# Editing a minibinder against a Streptomyces DUF2690 protein

The surface this binder covers, on a DUF2690 domain-containing protein from Streptomyces, is mostly β-strand, with small hydrophobic side chains set among arginines and loops alongside. The effects described here come from structures and outcomes that are computed rather than measured, so real binding may differ.

The target, possibly one domain of the full protein: MKCSGADCAGRDPEAMGCGGPLAVTVARVRVGTVGVEVRHSAACSASWARITGAAPGDTVSVEVAGATERATVPEGADTAATETDAYTPMLAVAPRAAARACGTLADGTRACATGRWDPRGGRAERSARTGGSEPDHKGVGIQEGPGRIA

The starting 73-residue minibinder: NNKIEYFKFRFFVDDEEGEIPGQPQEFVFPVPSDLSKDEIREILFKKLLEVKNANGIKDDDEFYEMIDEVLKQ

Backbone model:
Amino acid sequence: MKCSGADCAGRDPEAMGCGGPLAVTVARVRVGTVGVEVRHSAACSASWARITGAAPGDTVSVEVAGATERATVPEGADTAATETDAYTPMLAVAPRAAARACGTLADGTRACATGRWDPRGGRAERSARTGGSEPDHKGVGIQEGPGRIA
Amino acid sequence: NNKIEYFKFRFFVDDEEGEIPGQPQEFVFPVPSDLSKDEIREILFKKLLEVKNANGIKDDDEFYEMIDEVLKQ
Repeated sequence: MKCSGADCAGRDPEAMGCGGPLAVTVARVRVGTVGVEVRHSAACSASWARITGAAPGDTVSVEVAGATERATVPEGADTAATETDAYTPMLAVAPRAAARACGTLADGTRACATGRWDPRGGRAERSARTGGSEPDHKGVGIQEGPGRIA
Repeated sequence: NNKIEYFKFRFFVDDEEGEIPGQPQEFVFPVPSDLSKDEIREILFKKLLEVKNANGIKDDDEFYEMIDEVLKQ
């Protein structure tokens, strides 16, 4: 890898040698064919976001501690059906710091995941589920007020 | 009228093994604003069911309650 921590901010994870098999996915969401991931490199102490199964013009962002990086799925040059993926530049992350990735599709659909890397060997901890208003429900959250964006 | 309303929902989801700490997942869905309340309700239910299936959420018992709460506004 060619950077670590703050030196990685704003830089391409593939060009710096932080991506690929050396990176892990620490959070993921799916909507339709689209996947949005928080990617993390322990070697680079950095995270970025990846969007897959998307379409040209769809965007992906990563946020850490108020800093943000973004990317857009590119328009294909002469082969308009070929571009489905993008990834952001990196943001530096402290150990166990959370990173939030969001994908935004051309129709306004948005999906976000938040995750962090646990340096204790990569083992994820079991999380409590909350759903609705009862602790024994699984896998649903509460809408935090109207999402009117006009 | 071509106006679009946006509806936001959050979920807290374990992975299958329970290994990754649960964090909120968030979805925003666009819906045409000139539809009836019943039409919007069914669109949102379909969208929540799709994200449930794609993200390993185990049940949909509260989906209509969540939707109806949003539509009261």

The binder's second strand pairs with the target's backbone at Arg110 and Cys112. Each design below is made from, and compared with, the best so far, called the incumbent.

## p.Gly56Ser/p.Glu62His/p.Gln73Leu

What follows from editing two loop positions and the second helix together? The modelled interaction gets much weaker. Binder His62 gains packing against the target's His137, Ser56 finds no lasting partner, and Leu73 loses the glutamine's faint contact with the target's Pro146 and Arg148. The binder moves, breaking its Glu5 salt bridge to target Arg148. No single edit can be blamed.

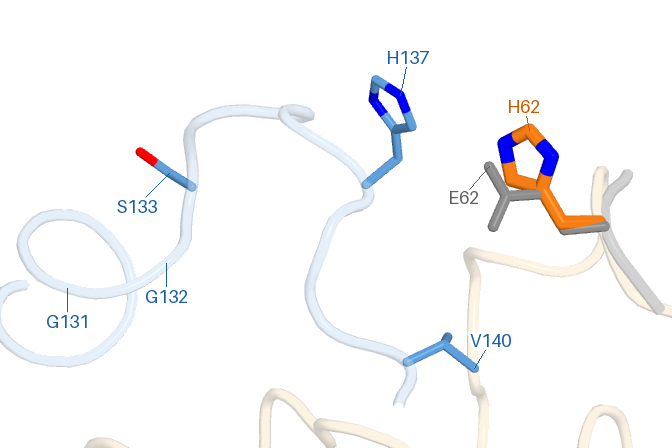
The p.Glu62His edit, with the old side chain gray, the new one orange and target residues, including His137 and Val140, blue. Here and below, any dashes link polar atoms that lie close in one sampled model; only those that persist from model to model count as bonds in the text.

## p.Phe27Val

Can valine stand in for phenylalanine in the second strand? The edit is predicted to impair binding severely. Binder Phe27 rests on the target's Val29 and Ala111, whereas Val27 meets Val31 instead. The binder settles differently, gaining some packing but losing the Glu5 salt bridge and the hydrogen bond from its Gln25 to the backbone of target Arg28. Valine is probably too short to cover the same hydrophobic patch.

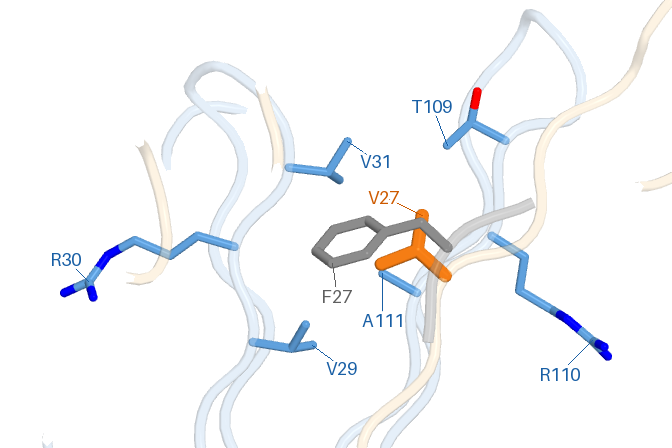
The p.Phe27Val edit beside target Val29, Val31 and Ala111.

## p.Glu19Gly/p.Pro24Tyr/p.Gln25Ile

How do edits to the second strand and the loop before it fare? They are predicted to improve binding, and this design becomes the incumbent. Binder Tyr24 forms a backbone hydrogen bond with target Thr114, which Pro24 only grazed. Proline lacks an amide hydrogen, so replacing it plausibly extends the strand pairing.

Binder Ile25 keeps the contact with target Val29 and adds Ala113, suitable partners for a hydrophobic side chain. As the binder shifts, its Gln23 leaves target Thr114 for Ala27 and takes over Gln25's hydrogen bond to the Arg28 backbone. Binder Gly19 just brushes target Gly121. The three edits share the credit.

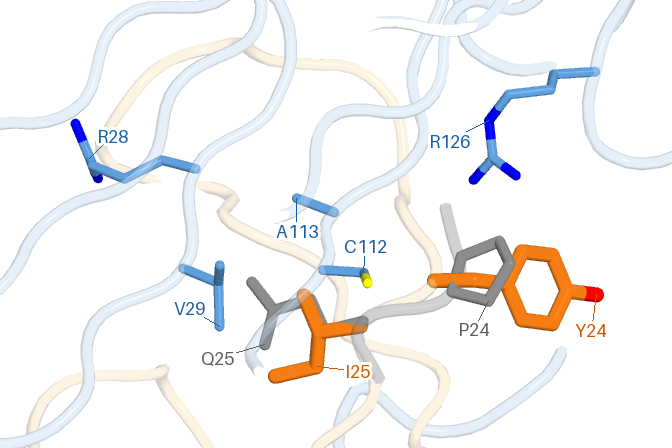
The p.Pro24Tyr/p.Gln25Ile edits near target Arg28, Val29, Cys112 and Ala113, with the old binder laid onto the new pose.

## p.Phe27Val in the edited strand

Does valine behave differently beside the new neighbours? Again the modelled interaction weakens, though less sharply. Binder Val27 holds the target's Ala111 but loses Val29, and binder Val51 comes away from target Val31. Reach across this patch seems to matter in both backgrounds.

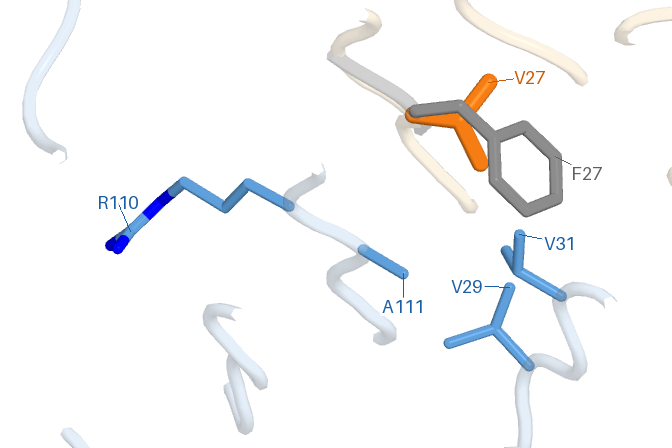
The p.Phe27Val edit near target Val29, Val31 and Ala111, with the old binder superposed on the new pose.

## p.Lys58Arg

What happens when one positive loop residue replaces another? The edit is predicted to be tolerated, and the incumbent stays. Neither side chain has a lasting contact with the target, so arginine has little apparent opportunity to make a difference.

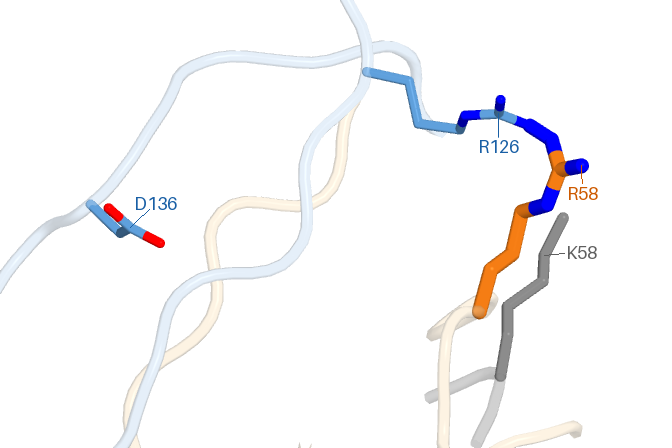
The p.Lys58Arg edit, with target Arg126 and Asp136.

## p.Glu5Ala/p.Phe12Trp/p.Phe29Lys

What comes of editing both strands at once? The combination is predicted to be severely damaging. Binder Ala5 and Trp12 only skim the target. Binder Lys29, replacing a ring that grazed target Thr109, forms a salt bridge with target Asp107, as does binder Lys47. Yet the binder moves, its Ile25 losing target Ala113 and its Phe27 losing target Val29. The new charge pairs may be poor compensation for that hydrophobic packing.

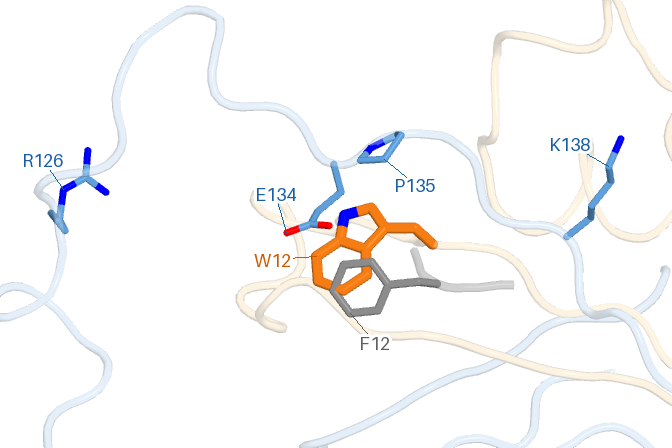
The p.Phe12Trp edit, with target Arg126, Glu134, Pro135 and Lys138.

## p.Phe9Tyr/p.Asp59Thr/p.Val70Arg

How does the binder take edits spread over a strand, a loop and a helix? The modelled interaction gets weaker. Binder Tyr9 and Thr59 have no persistent target partners. Binder Val70 lay against the target's Gly141 and Ile142, while Arg70 meets Pro146 instead. A long, charged side chain may suit the original spot poorly, although that edit is not isolated.

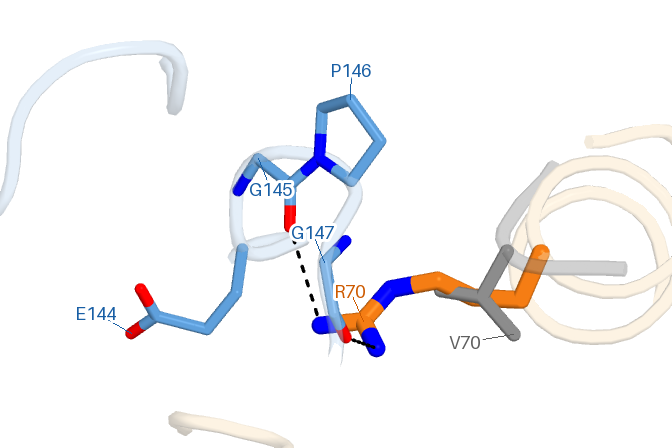
The p.Val70Arg edit near target Glu144, Gly145, Pro146 and Gly147, with the old binder overlaid on the new pose.

## p.Phe12Gln/p.Phe27Trp/p.Asn55Gln

What about a larger ring at position 27, together with two glutamines? This design is predicted to impair binding greatly. Binder Trp27 retains the target's Val29 and Ala111 and hydrogen bonds to the Arg30 backbone. Binder Gln55 bonds to the backbone of target Arg28 as well as Arg30, but loses Asn55's packing on Arg30. Binder Gln12 gives up a few fleeting contacts. These changes do not explain so large a decline, and extra hydrogen bonds are clearly no guarantee.

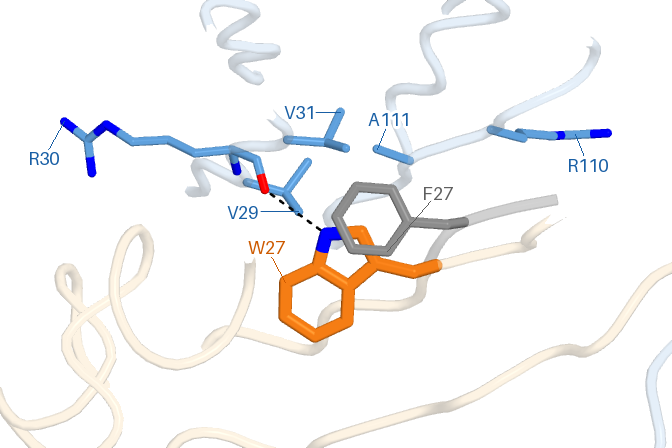
The p.Phe27Trp edit beside target Val29, Arg30 and Ala111.

## p.Tyr6Gln/p.Lys58Gln/p.Asp59Gln

Can glutamine fill one first-strand position and two loop positions? Predicted binding is essentially unchanged, so the incumbent remains. Binder Tyr6 lay against the target's Gly108 and Ile149, whereas Gln6 scarcely reaches Gly108. Neither loop glutamine engages the target. Tyr6's packing therefore looks dispensable.

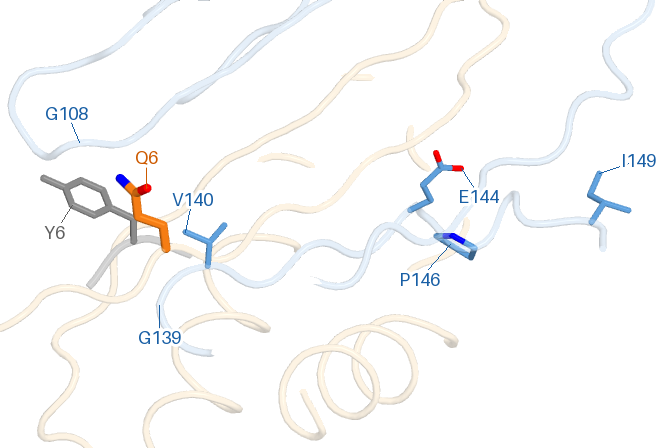
The p.Tyr6Gln edit, with target Gly108 and Ile149.

## p.Phe12His/p.Glu26Lys/p.Ile57Met

What does a charge reversal in the second strand do alongside two other edits? The set is predicted to be damaging. Binder Lys26 keeps the backbone hydrogen bond with target Cys112 but loses Glu26's salt bridge to target Arg100. Placing a positive charge near that arginine is a plausible cause, though unproven. Binder His12 gains a hydrogen bond to target Arg129, and binder Met57 meets target Ala128, without rescuing the design.

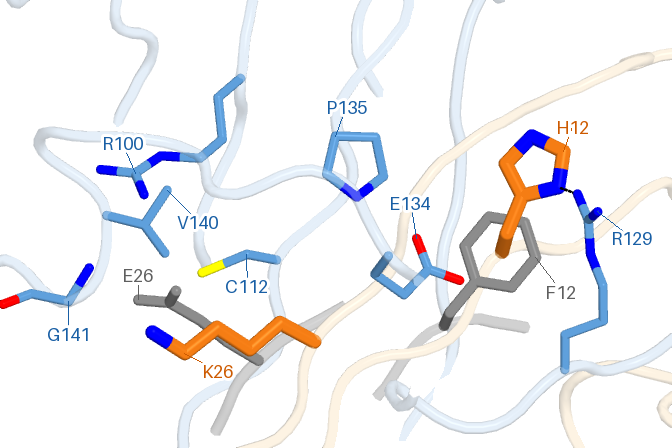
The p.Phe12His/p.Glu26Lys edits, with target Arg100, Cys112 and Arg129.

## p.Glu5Asp/p.Val13Ser/p.Val28Gly

How do three smaller residues in the strands fare? The modelled interaction loses strength. Binder Asp5 and Ser13 have little or no target contact. Binder Gly28 still pairs with the backbone of target Arg110, but has no side chain to lay against it. Binder Gln23 also loses its hydrogen bond to target Arg28. Valine favors strands and glycine loosens them, which may contribute alongside the lost packing.

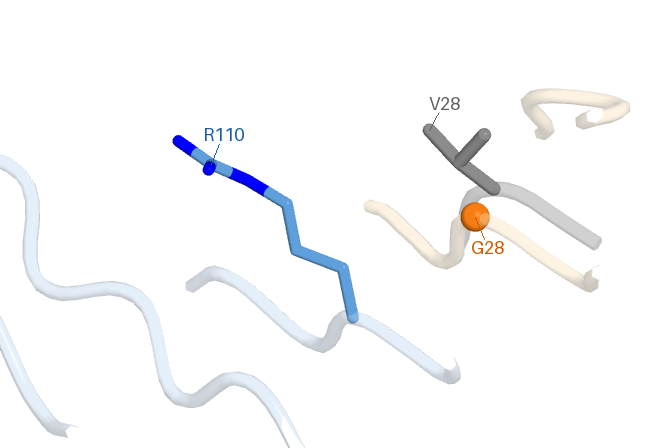
The p.Val28Gly edit beside target Arg110.

## p.Glu16Asp

Does shortening an acidic residue in the loop between the strands matter? The edit is predicted to be neutral and is not carried forward. Binder Glu16 forms a salt bridge with target Arg123 that Asp16 does not, while binder Ile20 gains contact with target Ala27. Either the bridge contributes little or the new packing offsets it.

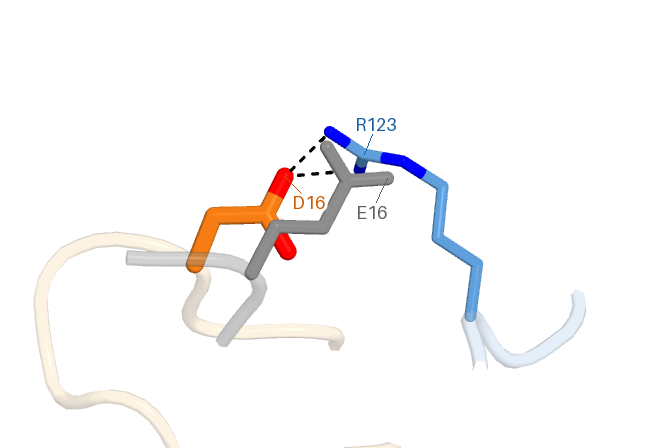
The p.Glu16Asp edit and target Arg123, with the old binder laid onto the new pose.

## p.Gly18Leu

What happens when a glycine in that loop becomes leucine? The modelled interaction gets stronger, making this the new incumbent. Binder Gly18 had no stable contact, while Leu18 nestles against the target's Thr25 and Arg28. Threonine's methyl group and arginine's aliphatic stem both offer nonpolar surface.

The binder also shifts, with its Glu17 forming salt bridges to target Arg28 and Arg30 and its Ile20 meeting target Ala27. This lone edit earns the credit, perhaps by anchoring the loop where its acidic residues can reach the arginines.

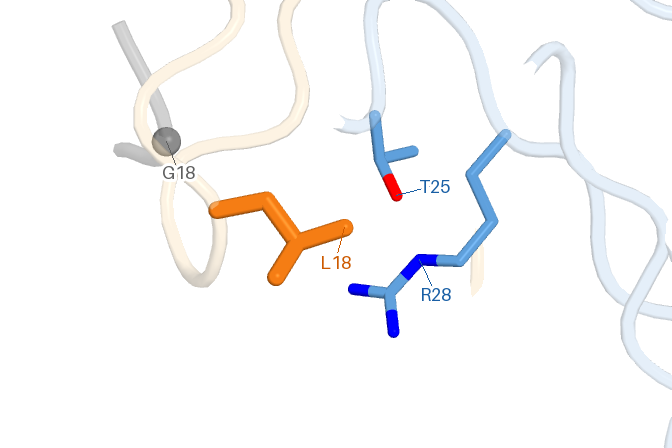
The p.Gly18Leu edit beside target Thr25 and Arg28.

## p.Glu5Asp

What does this first-strand edit do by itself? It is predicted to be tolerated, and the incumbent stands. Binder Glu5 has no lasting partner by now, and Asp5 merely grazes target Lys138. A salt bridge appears between binder Arg10 and target Asp136, with no evident benefit. This suggests that Asp5 was not the source of the earlier three-edit decline.

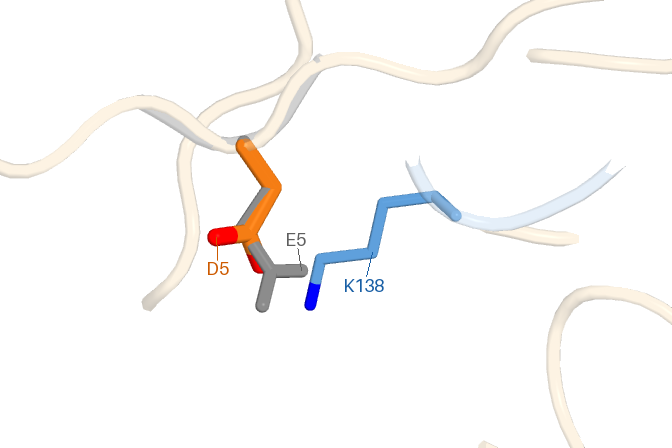
The p.Glu5Asp edit and target Lys138, with the old binder superposed on the new pose.

## p.Ala54Ile

How does a bulkier residue fare in the loop after the first helix? The modelled interaction stays about level, and alanine is retained. Binder Ile54 preserves the backbone hydrogen bond to target Arg30 and adds packing against it. The position seems to have room for bulk without needing it.

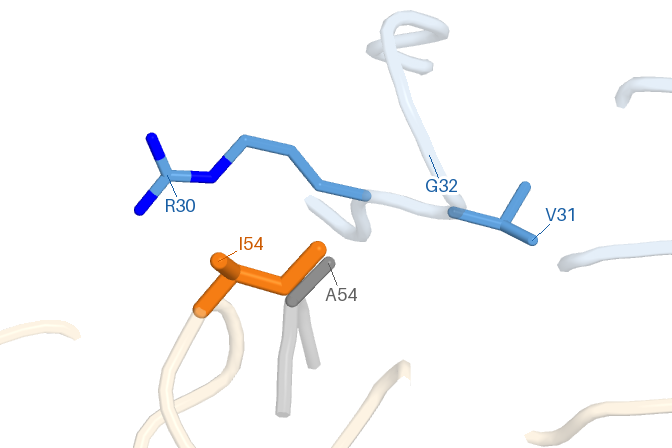
The p.Ala54Ile edit near target Arg30, Val31 and Gly32.

## p.Phe12Tyr/p.Ile25Trp/p.Phe27Leu

What follows from rearranging the aromatic residues of the strands? The edits are predicted to impair binding. Binder Tyr12 has no lasting contact. Binder Trp25 keeps the target's Val29 and Ala113, adding packing and a hydrogen bond to the backbone at Arg28. However, binder Leu27 loses target Val29, and the salt bridges from binder Asp15 and Glu17 to target Arg28, and from Glu17 to Arg30, disappear. Tryptophan may crowd the loop, or leucine may cover too little, and this design cannot separate the two.

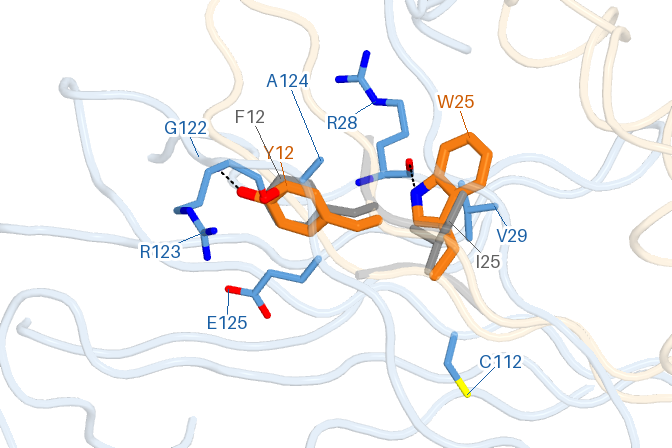
The p.Phe12Tyr/p.Ile25Trp edits, with target Arg28, Val29, Cys112 and Arg123.

## p.Arg10Asn

Does removing a positive charge from the first strand matter? Predicted binding hardly changes, leaving the incumbent in place. Binder Arg10 only brushes the target's Asp136, His137 and Val140, and Asn10 is similarly loose near Glu134 and Pro135. There seems to be little to lose here.

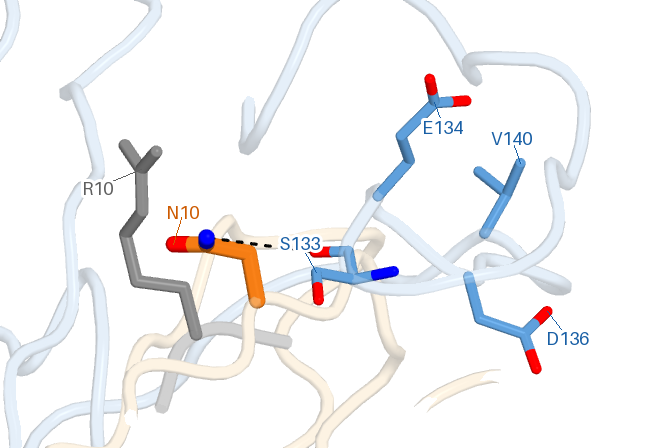
The p.Arg10Asn edit, with target Glu134, Asp136 and Val140.

## What the target wants from a binder

The best design carries p.Gly18Leu/p.Glu19Gly/p.Pro24Tyr/p.Gln25Ile. It is predicted to bind far better than the starting design, and its interface is modelled with confidence.

Its sequence: NNKIEYFKFRFFVDDEELGIPGQYIEFVFPVPSDLSKDEIREILFKKLLEVKNANGIKDDDEFYEMIDEVLKQ

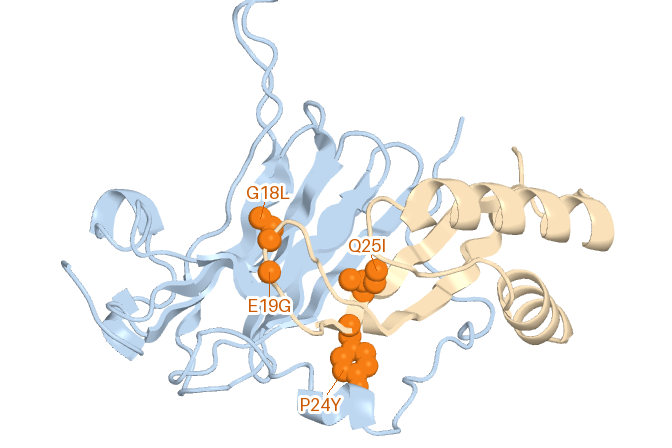
The whole final complex, with the target pale blue, the binder pale orange and side chains that differ from the start as orange spheres.

The predictions favor a binder strand whose positions 24, 26 and 28 pair with the target's backbone at Thr114, Cys112 and Arg110. On that strand, they favor binder Ile25 and Phe27 over the target's Val29, Ala111 and Ala113, an acidic residue at 26 facing target Arg100, and valine at 28 against target Arg110. The evidence for Phe27 is direct, while the other preferences are inferred from combined edits.

They also favor a hydrophobic residue at binder position 18 against target Thr25 and Arg28, with Asp15 and Glu17 nearby to meet the target's arginines. Binder Asn55 on target Arg30, Val51 on target Val31 and Val70 on the target's glycine-rich loop round out the interface. Binder positions 5, 6, 10, 16, 54, 58 and 59 accept the replacements tried in at least one design.

The predictions argue most firmly against shrinking Phe27. More tentatively, they discourage proline or glycine in the pairing strand, a positive charge at 26, and trading hydrophobic packing for extra salt bridges or hydrogen bonds.